Biochemist: A lone tryptophan stands out in this site on MazF, a bacterial toxin from Pseudomonadota. The binder is an 86-residue minibinder.

Target: MPPMTSYRFGDIVLVPFPFSNLTESKQRPAVIVSPAAYQQARPDCILLAITSQIRAPLSYGEALIDDWKAAGLLKPSLFKPLIFTVEQSLIRRRLGALMQSDQETLGGIIRLIMQQGLSA

Starting binder: QRISFLEALTEALEDYGDEEKLTILNQMLIYFEKDDKAELAAMSISEAQRLAGKELENTYDDDGSGLMSKEEAKAIVRYVQALFAQ

Co-folded model of the target and the binder:
């Protein structure tokens, strides 16, 4: 699949497994949390981790992805509050994008974990 | 009941005819960006099952066990077919 002009908030992508060497074939789905303007200005993306390992009760900062099928995922999945960056050239494939309600859930997680330093 | 990704995928496909198996397996490989048309056309069913099972394991073995259920594999097959029917 040819690379897209830019990735957007809520895009679901396959990326190399974090902290693995480049010869590893392992990969993970993740969601783009940086806006398109970030991708246009920088060589990387900011992402939030996704996992299909679902255990109740959910931990701090975790939430289910309600419409995971519509987002292009193959298994029921949840957001994890793990933020990382990847160079755009290392994104292997765009699988899809979050539906609106799941984007709102993702925004809630970001506010939860990052709002402490913002004005009240 | 959890078995290897390759075994689970093989069992999930056991009731499909050979042409249908190969179509589904090619769709899975395309989903994982293994989409070279000449390579896909040259693969036997057993080669395609092995590679698709490896890609599933590389992506969805979240607990590191190397295992999944036949039910999960069947669901994945259906979701792949639905994605490619659009």
């Amino acid at each position: 699949m040819p690379p897209m002009t830019s990735y957007r908030f809520g895009d679901i992508v396959l990326v190399p497994f974090p902290f693995s060497n480049l010869t590893e074939s392992k990969q993970r789905p993740a969601v783009i949390v940086s806006p398109a303007a970030y991708q246009q200005a920088r060589p990387d993306c900011i992402l939030l981790a996704i996992t299909s390992q679902i255990r109740a009760p959910l931990s701090y900062g975790e939430a289910l992805i309600d419409d995971w099928k519509a987002a292009g995922l193959l298994k029921p999945s949840l957001f994890k509050p793990l933020i990382f960056t990847v160079e755009q050239s290392l994104i292997r494939r765009r699988l899809g994008a979050l539906m609106q309600s799941d984007q709102e859930t993702l925004g809630g997680i970001i506010r939860l974990i990052m709002q402490q330093g913002l004005s009240a | 009941q959890r078995i290897s990704f390759l075994e689970a995928l093989t069992e999930a496909l056991e009731d499909y005819g050979d042409e249908e198996k190969l179509t589904i397996l090619n769709q899975m490989l395309i989903y994982f960006e293994k989409d070279d048309k000449a390579e896909l056309a040259a693969m036997s069913i057993s080669e395609a099952q092995r590679l698709a099972g490896k890609e599933l394991e590389n992506t969805y073995d979240d607990d590191g066990s190397g295992l999944m259920s036949k039910e999960e594999a069947k669901a994945i097959v259906r979701y792949v077919q639905a994605l490619f029917a659009q």

Structural biologist: All the structures and binding effects here are computed, and none is measured. Each mutant is compared with the parent, the best design so far.

Biochemist: Binder Asn58 and Thr59 hydrogen-bond to target Gln27 and Arg28, and Asn58 also to Ser25. What's the verdict on N58Q with T59Y?

Structural biologist: Unfavorable: much weaker predicted binding, with no reliable placement on the target. Longer side chains may disrupt the close backbone pairing, but either substitution could be responsible.

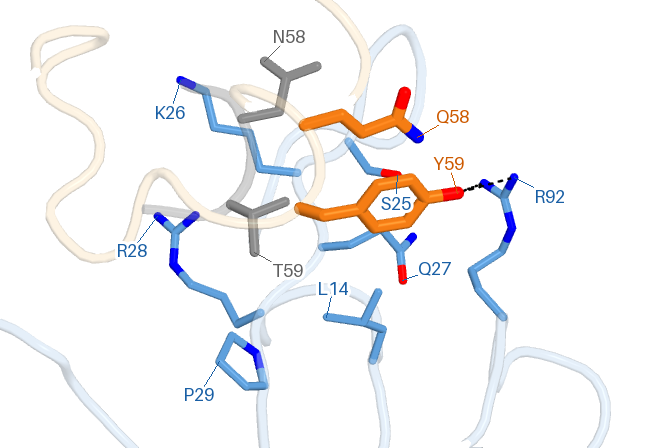
N58Q and T59Y near target Ser25, Gln27 and Arg28, with old side chains gray, new ones orange and target residues blue. These views use one predicted model apiece and draw its polar contacts as dashes; the discussion ignores those that don't recur across predictions.

Biochemist: Binder Asp62, in a loop, forms a salt bridge with target Arg28 and hydrogen bonds with Ser52 and Gln53. Does D62E make a weaker binder?

Structural biologist: Not weaker; predicted to be far stronger, in fact, so this becomes the parent. Glu62 hydrogen-bonds to target Thr51 and Ser52 and rests against Gln53. The salt bridge goes, as do hydrogen bonds from binder Tyr31 to target Arg93 and binder Tyr60 to target Leu74. The extra methylene probably gives a better reach into the target's polar loop.

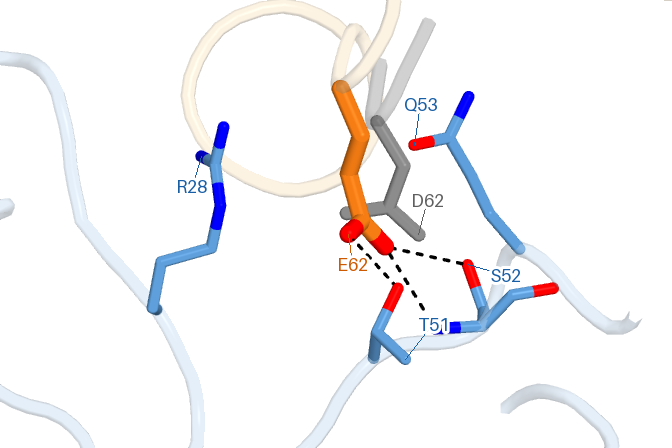
D62E beside target Arg28, Thr51, Ser52 and Gln53.

Biochemist: Binder Phe32 lies against target Leu74, and binder Glu33 against target Arg92. Does F32Y with E33R hold the target more firmly?

Structural biologist: No, much less firmly in the prediction, and the pose becomes uncertain. The new arginine may repel target Arg92, or the added hydroxyl may fit poorly.

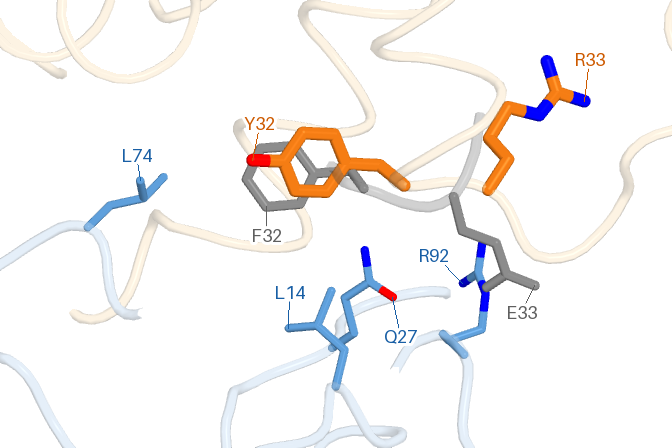
F32Y and E33R near target Leu74 and Arg92.

Biochemist: Binder Asn58 pairs backbones with target Gln27, while binder Glu62 bonds to target Thr51 and Ser52. Does the N58L, E62D mutant lose affinity?

Structural biologist: Yes, a large loss is predicted, with no dependable complex. Returning to aspartate presumably surrenders the earlier gain, so leucine's own effect is unclear.

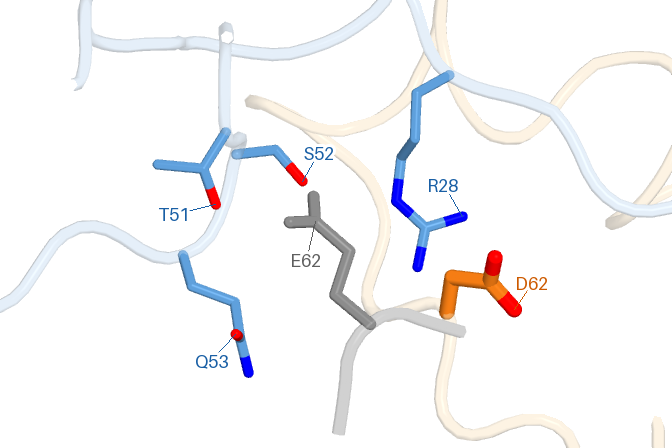
E62D, laid onto the earlier design's pose, near target Thr51 and Ser52.

Biochemist: Next to Glu62, binder Asp61 only grazes target Arg28. How would you categorise D61W with E62S?

Structural biologist: Strongly affinity-reducing, as modelled, and the new contacts can't be trusted. Serine is probably too short to replace glutamate, and tryptophan may crowd the loop.

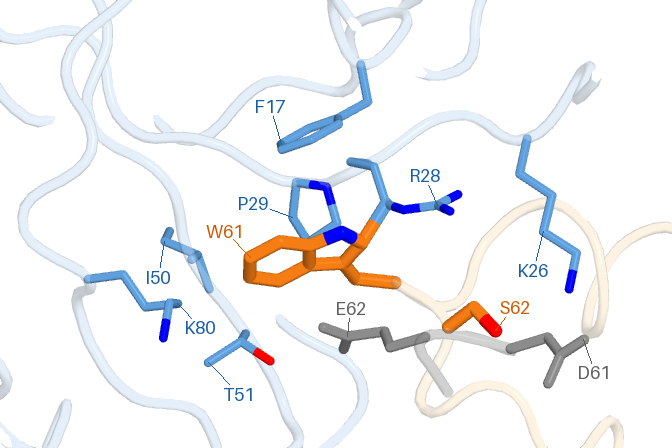
D61W and E62S near target Arg28, Ile50 and Thr51.

Biochemist: In helix 4, binder Glu55 hydrogen-bonds to target Gln27, and binder Tyr60 leans on target Leu74 and Lys75. Is E55H with Y60S expected to increase affinity?

Structural biologist: No; a large decrease is expected, without a clear binding mode. Lost aromatic packing is a plausible cause, though histidine may contribute.

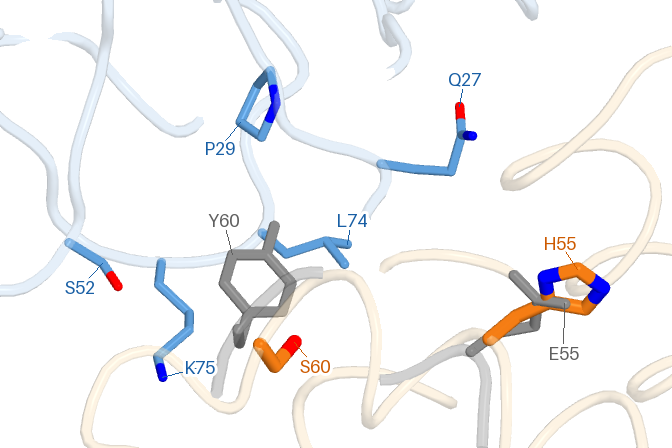
E55H and Y60S near target Gln27, Leu74 and Lys75.

Biochemist: Binder Thr59 bonds to target Gln27, and binder Leu83 skims target Lys69, Gly72 and Leu74. What's the verdict on T59Y with L83D?

Structural biologist: Unfavorable: far weaker computed binding and no settled pose. Tyrosine may be too large here, but it again has a companion, this time a charge near hydrophobic target Leu74.

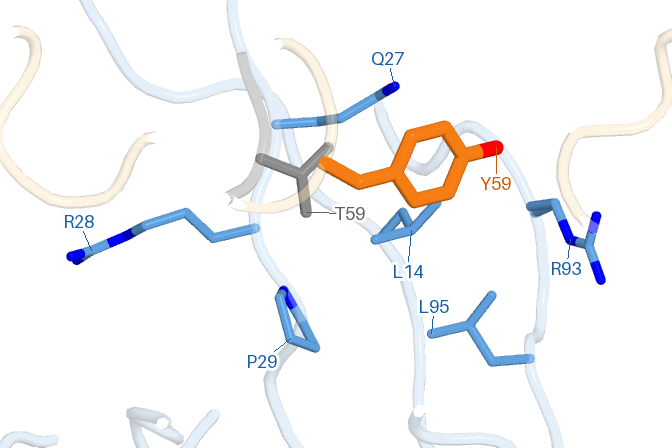
T59Y near target Gln27, Arg28 and Pro29.

Biochemist: Binder Tyr31, in helix 2, covers target Leu74 and Leu95 and hydrogen-bonds to the Gly72 backbone. Does Y31D weaken binding when E55S also replaces the partner of target Gln27?

Structural biologist: Yes, a much weaker binder is predicted, with its position unresolved. Aspartate seems a poor match for two leucines, although this pair doesn't separate the effects.

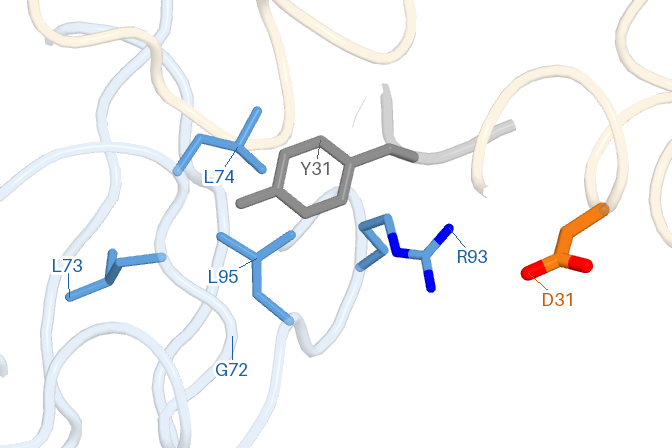
Y31D, laid onto the earlier design's pose, near target Gly72, Leu74 and Leu95.

Biochemist: In helix 5, binder Tyr79 contacts target Trp68, Lys69 and Leu74, while binder Ala82 has no consistent partner. Does Y79E with A82E hold the target more firmly?

Structural biologist: Yes, more firmly by prediction, and both substitutions join the parent. Glu79 keeps those contacts and adds a salt bridge to target Lys69, which Glu82 just brushes. Binder Tyr60 slips off target Leu74. Negative charge near the lysine likely helps, with the credit belonging to the pair.

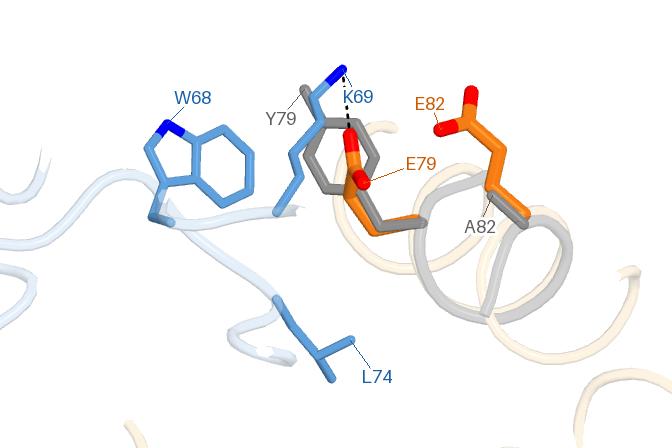
Y79E and A82E beside target Trp68, Lys69 and Leu74.

Biochemist: Binder Phe32 now only skirts target Leu14, Gln27, Leu74 and Arg92, and binder Ile76 sits against target Lys75. Does the F32H, I76E mutant lose affinity?

Structural biologist: Yes, predicted affinity falls steeply, and no convincing complex emerges. Both substitutions make hydrophobic positions polar, which may undermine packing.

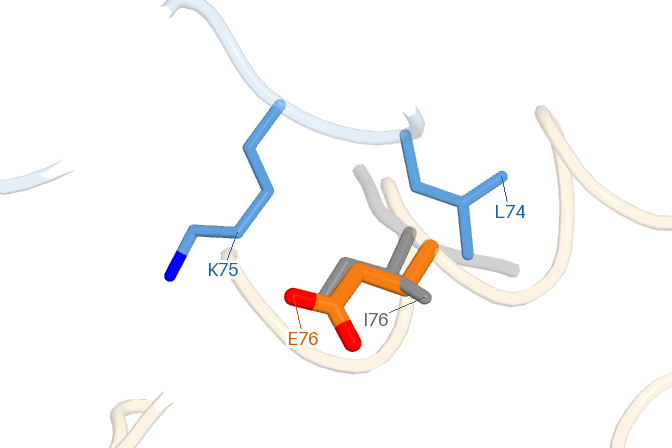
I76E beside target Leu74 and Lys75.

Biochemist: Categorise Y31D alone, which takes the binder's ring off target Leu74 and Leu95.

Structural biologist: Severely affinity-reducing in the calculation, with no trustworthy pose. This substitution suffices by itself, probably because aspartate can neither cover the leucines nor reach target Gly72.

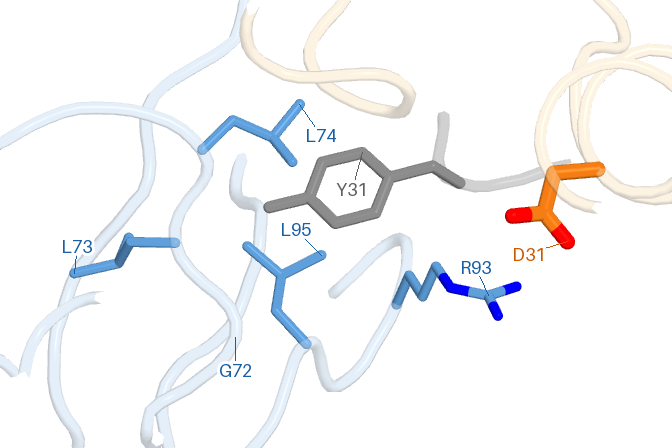
Y31D, overlaid on the earlier design's pose, with target Gly72, Leu74, Arg93 and Leu95.

Biochemist: Binder Glu72 forms a salt bridge with target Lys75. Is E72W expected to increase affinity?

Structural biologist: No; a decrease is expected. Trp72 settles against target Lys75 and Pro76, but that packing apparently doesn't repay the lost charge pair.

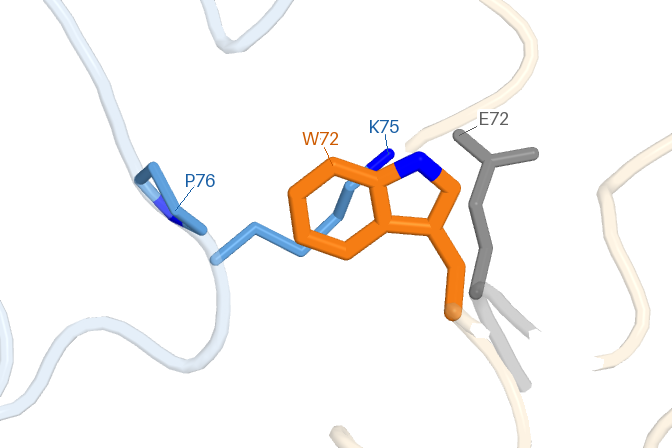
E72W beside target Lys75 and Pro76.

Biochemist: Binder Tyr31 sits on the target's leucines, and binder Thr59 on its Gln27. What's the verdict on Y31E with T59W?

Structural biologist: Unfavorable: much weaker modelled binding, with the geometry left uncertain. Charge on the hydrophobic patch and bulk near the target strand could each do harm.

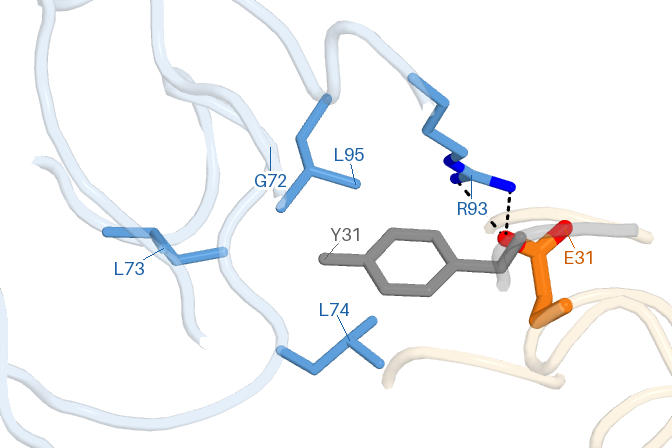
Y31E near target Gly72, Leu74 and Leu95.

Biochemist: Binder Phe32 has only those glancing contacts. Does F32Q alone make a weaker binder?

Structural biologist: Yes, far weaker by prediction. Yet the Gln32 backbone hydrogen-bonds to target Gln27, and binder Lys54 now meets target Glu24, so the contacts don't explain it. Perhaps phenylalanine supports the binder's own fold.

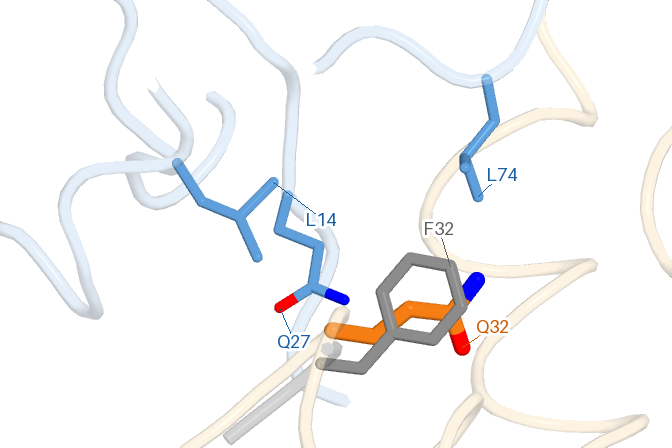
F32Q near target Leu14, Gln27 and Leu74.

Biochemist: Binder Glu33 rests on target Arg92, and binder Glu79 pairs with target Lys69. Does E33G with E79N leave the target bound more firmly?

Structural biologist: Yes, more firmly as computed, making this the parent. Asn79 lies against target Trp68 and Leu74 and hydrogen-bonds to the Leu74 backbone, while binder Glu82 takes over the Lys69 salt bridge. Gly33 just grazes target Arg93. Adding a hydrogen bond while keeping the lysine paired may explain the gain, though glycine's flexibility could also matter.

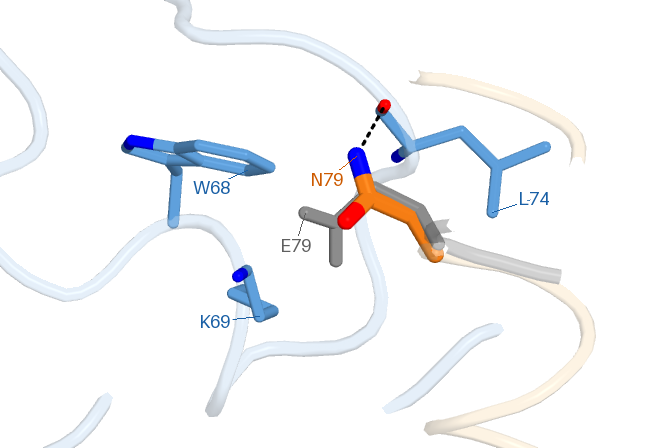
E79N beside target Trp68, Lys69 and Leu74.

Biochemist: Binder Thr10 and Glu11, in helix 1, make no lasting target contact. Does the T10I, E11A mutant lose affinity?

Structural biologist: No, predicted affinity is roughly preserved, and the parent stays. Neither new residue engages the target, which is probably why.

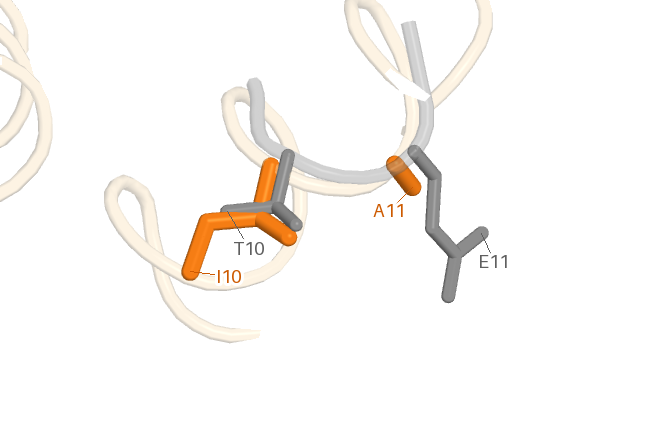
T10I and E11A, with no target residue close enough to draw.

Biochemist: Binder Glu55 hydrogen-bonds to target Gln27. How would you categorise E55D?

Structural biologist: About affinity-neutral in the prediction, so it isn't carried forward. Asp55 scarcely reaches Gln27, while binder Phe32 gains contact with target Leu74. The bond may be dispensable, or the new packing may compensate.

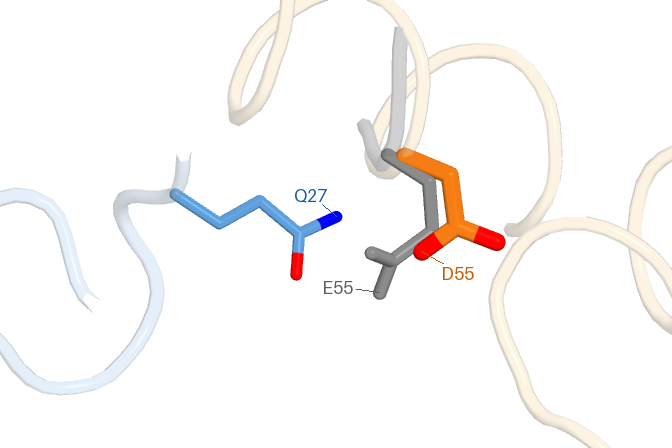
E55D beside target Gln27.

Biochemist: Which design ranks best overall?

Structural biologist: The one differing from the start by E33G, D62E, Y79N and A82E. It is predicted to bind far better than the start, with a confidently modelled interface.

Its sequence: QRISFLEALTEALEDYGDEEKLTILNQMLIYFGKDDKAELAAMSISEAQRLAGKELENTYDEDGSGLMSKEEAKAIVRNVQELFAQ

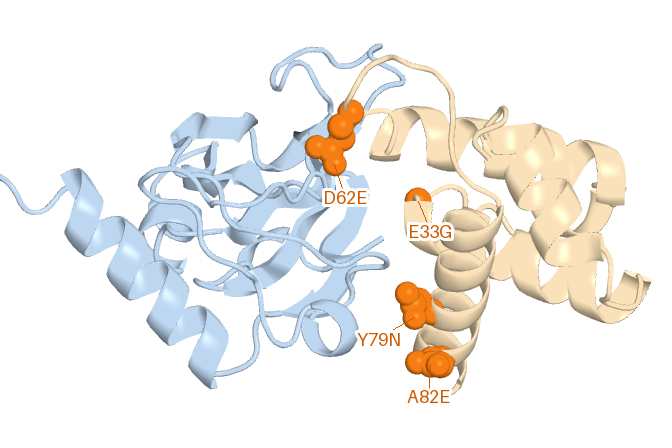
The whole final complex, target pale blue and binder pale orange, with side chains that differ from the start as orange spheres.

Biochemist: So what does this target want from a binder?

Structural biologist: The predictions favor a hydrophobic center with well-placed polar contacts around it. Binder Tyr31 covers target Leu74 and Leu95, with binder Val80 also meeting Leu74. The binder's compact Asn58 and Thr59 follow the target from Ser25 to Arg28, and its position 62 prefers glutamate to aspartate, reaching target Thr51 and Ser52. In helix 5, the favored arrangement puts binder Asn79 beside target Trp68 and Leu74, with acidic Glu72 and Glu82 facing target Lys75 and Lys69, respectively.

Single substitutions argue against aspartate at binder position 31, glutamine in place of Phe32, and tryptophan in place of Glu72. Large aromatics at 59 and polar replacements for Tyr60 or Ile76 also look unfavorable, though that evidence comes only from paired substitutions.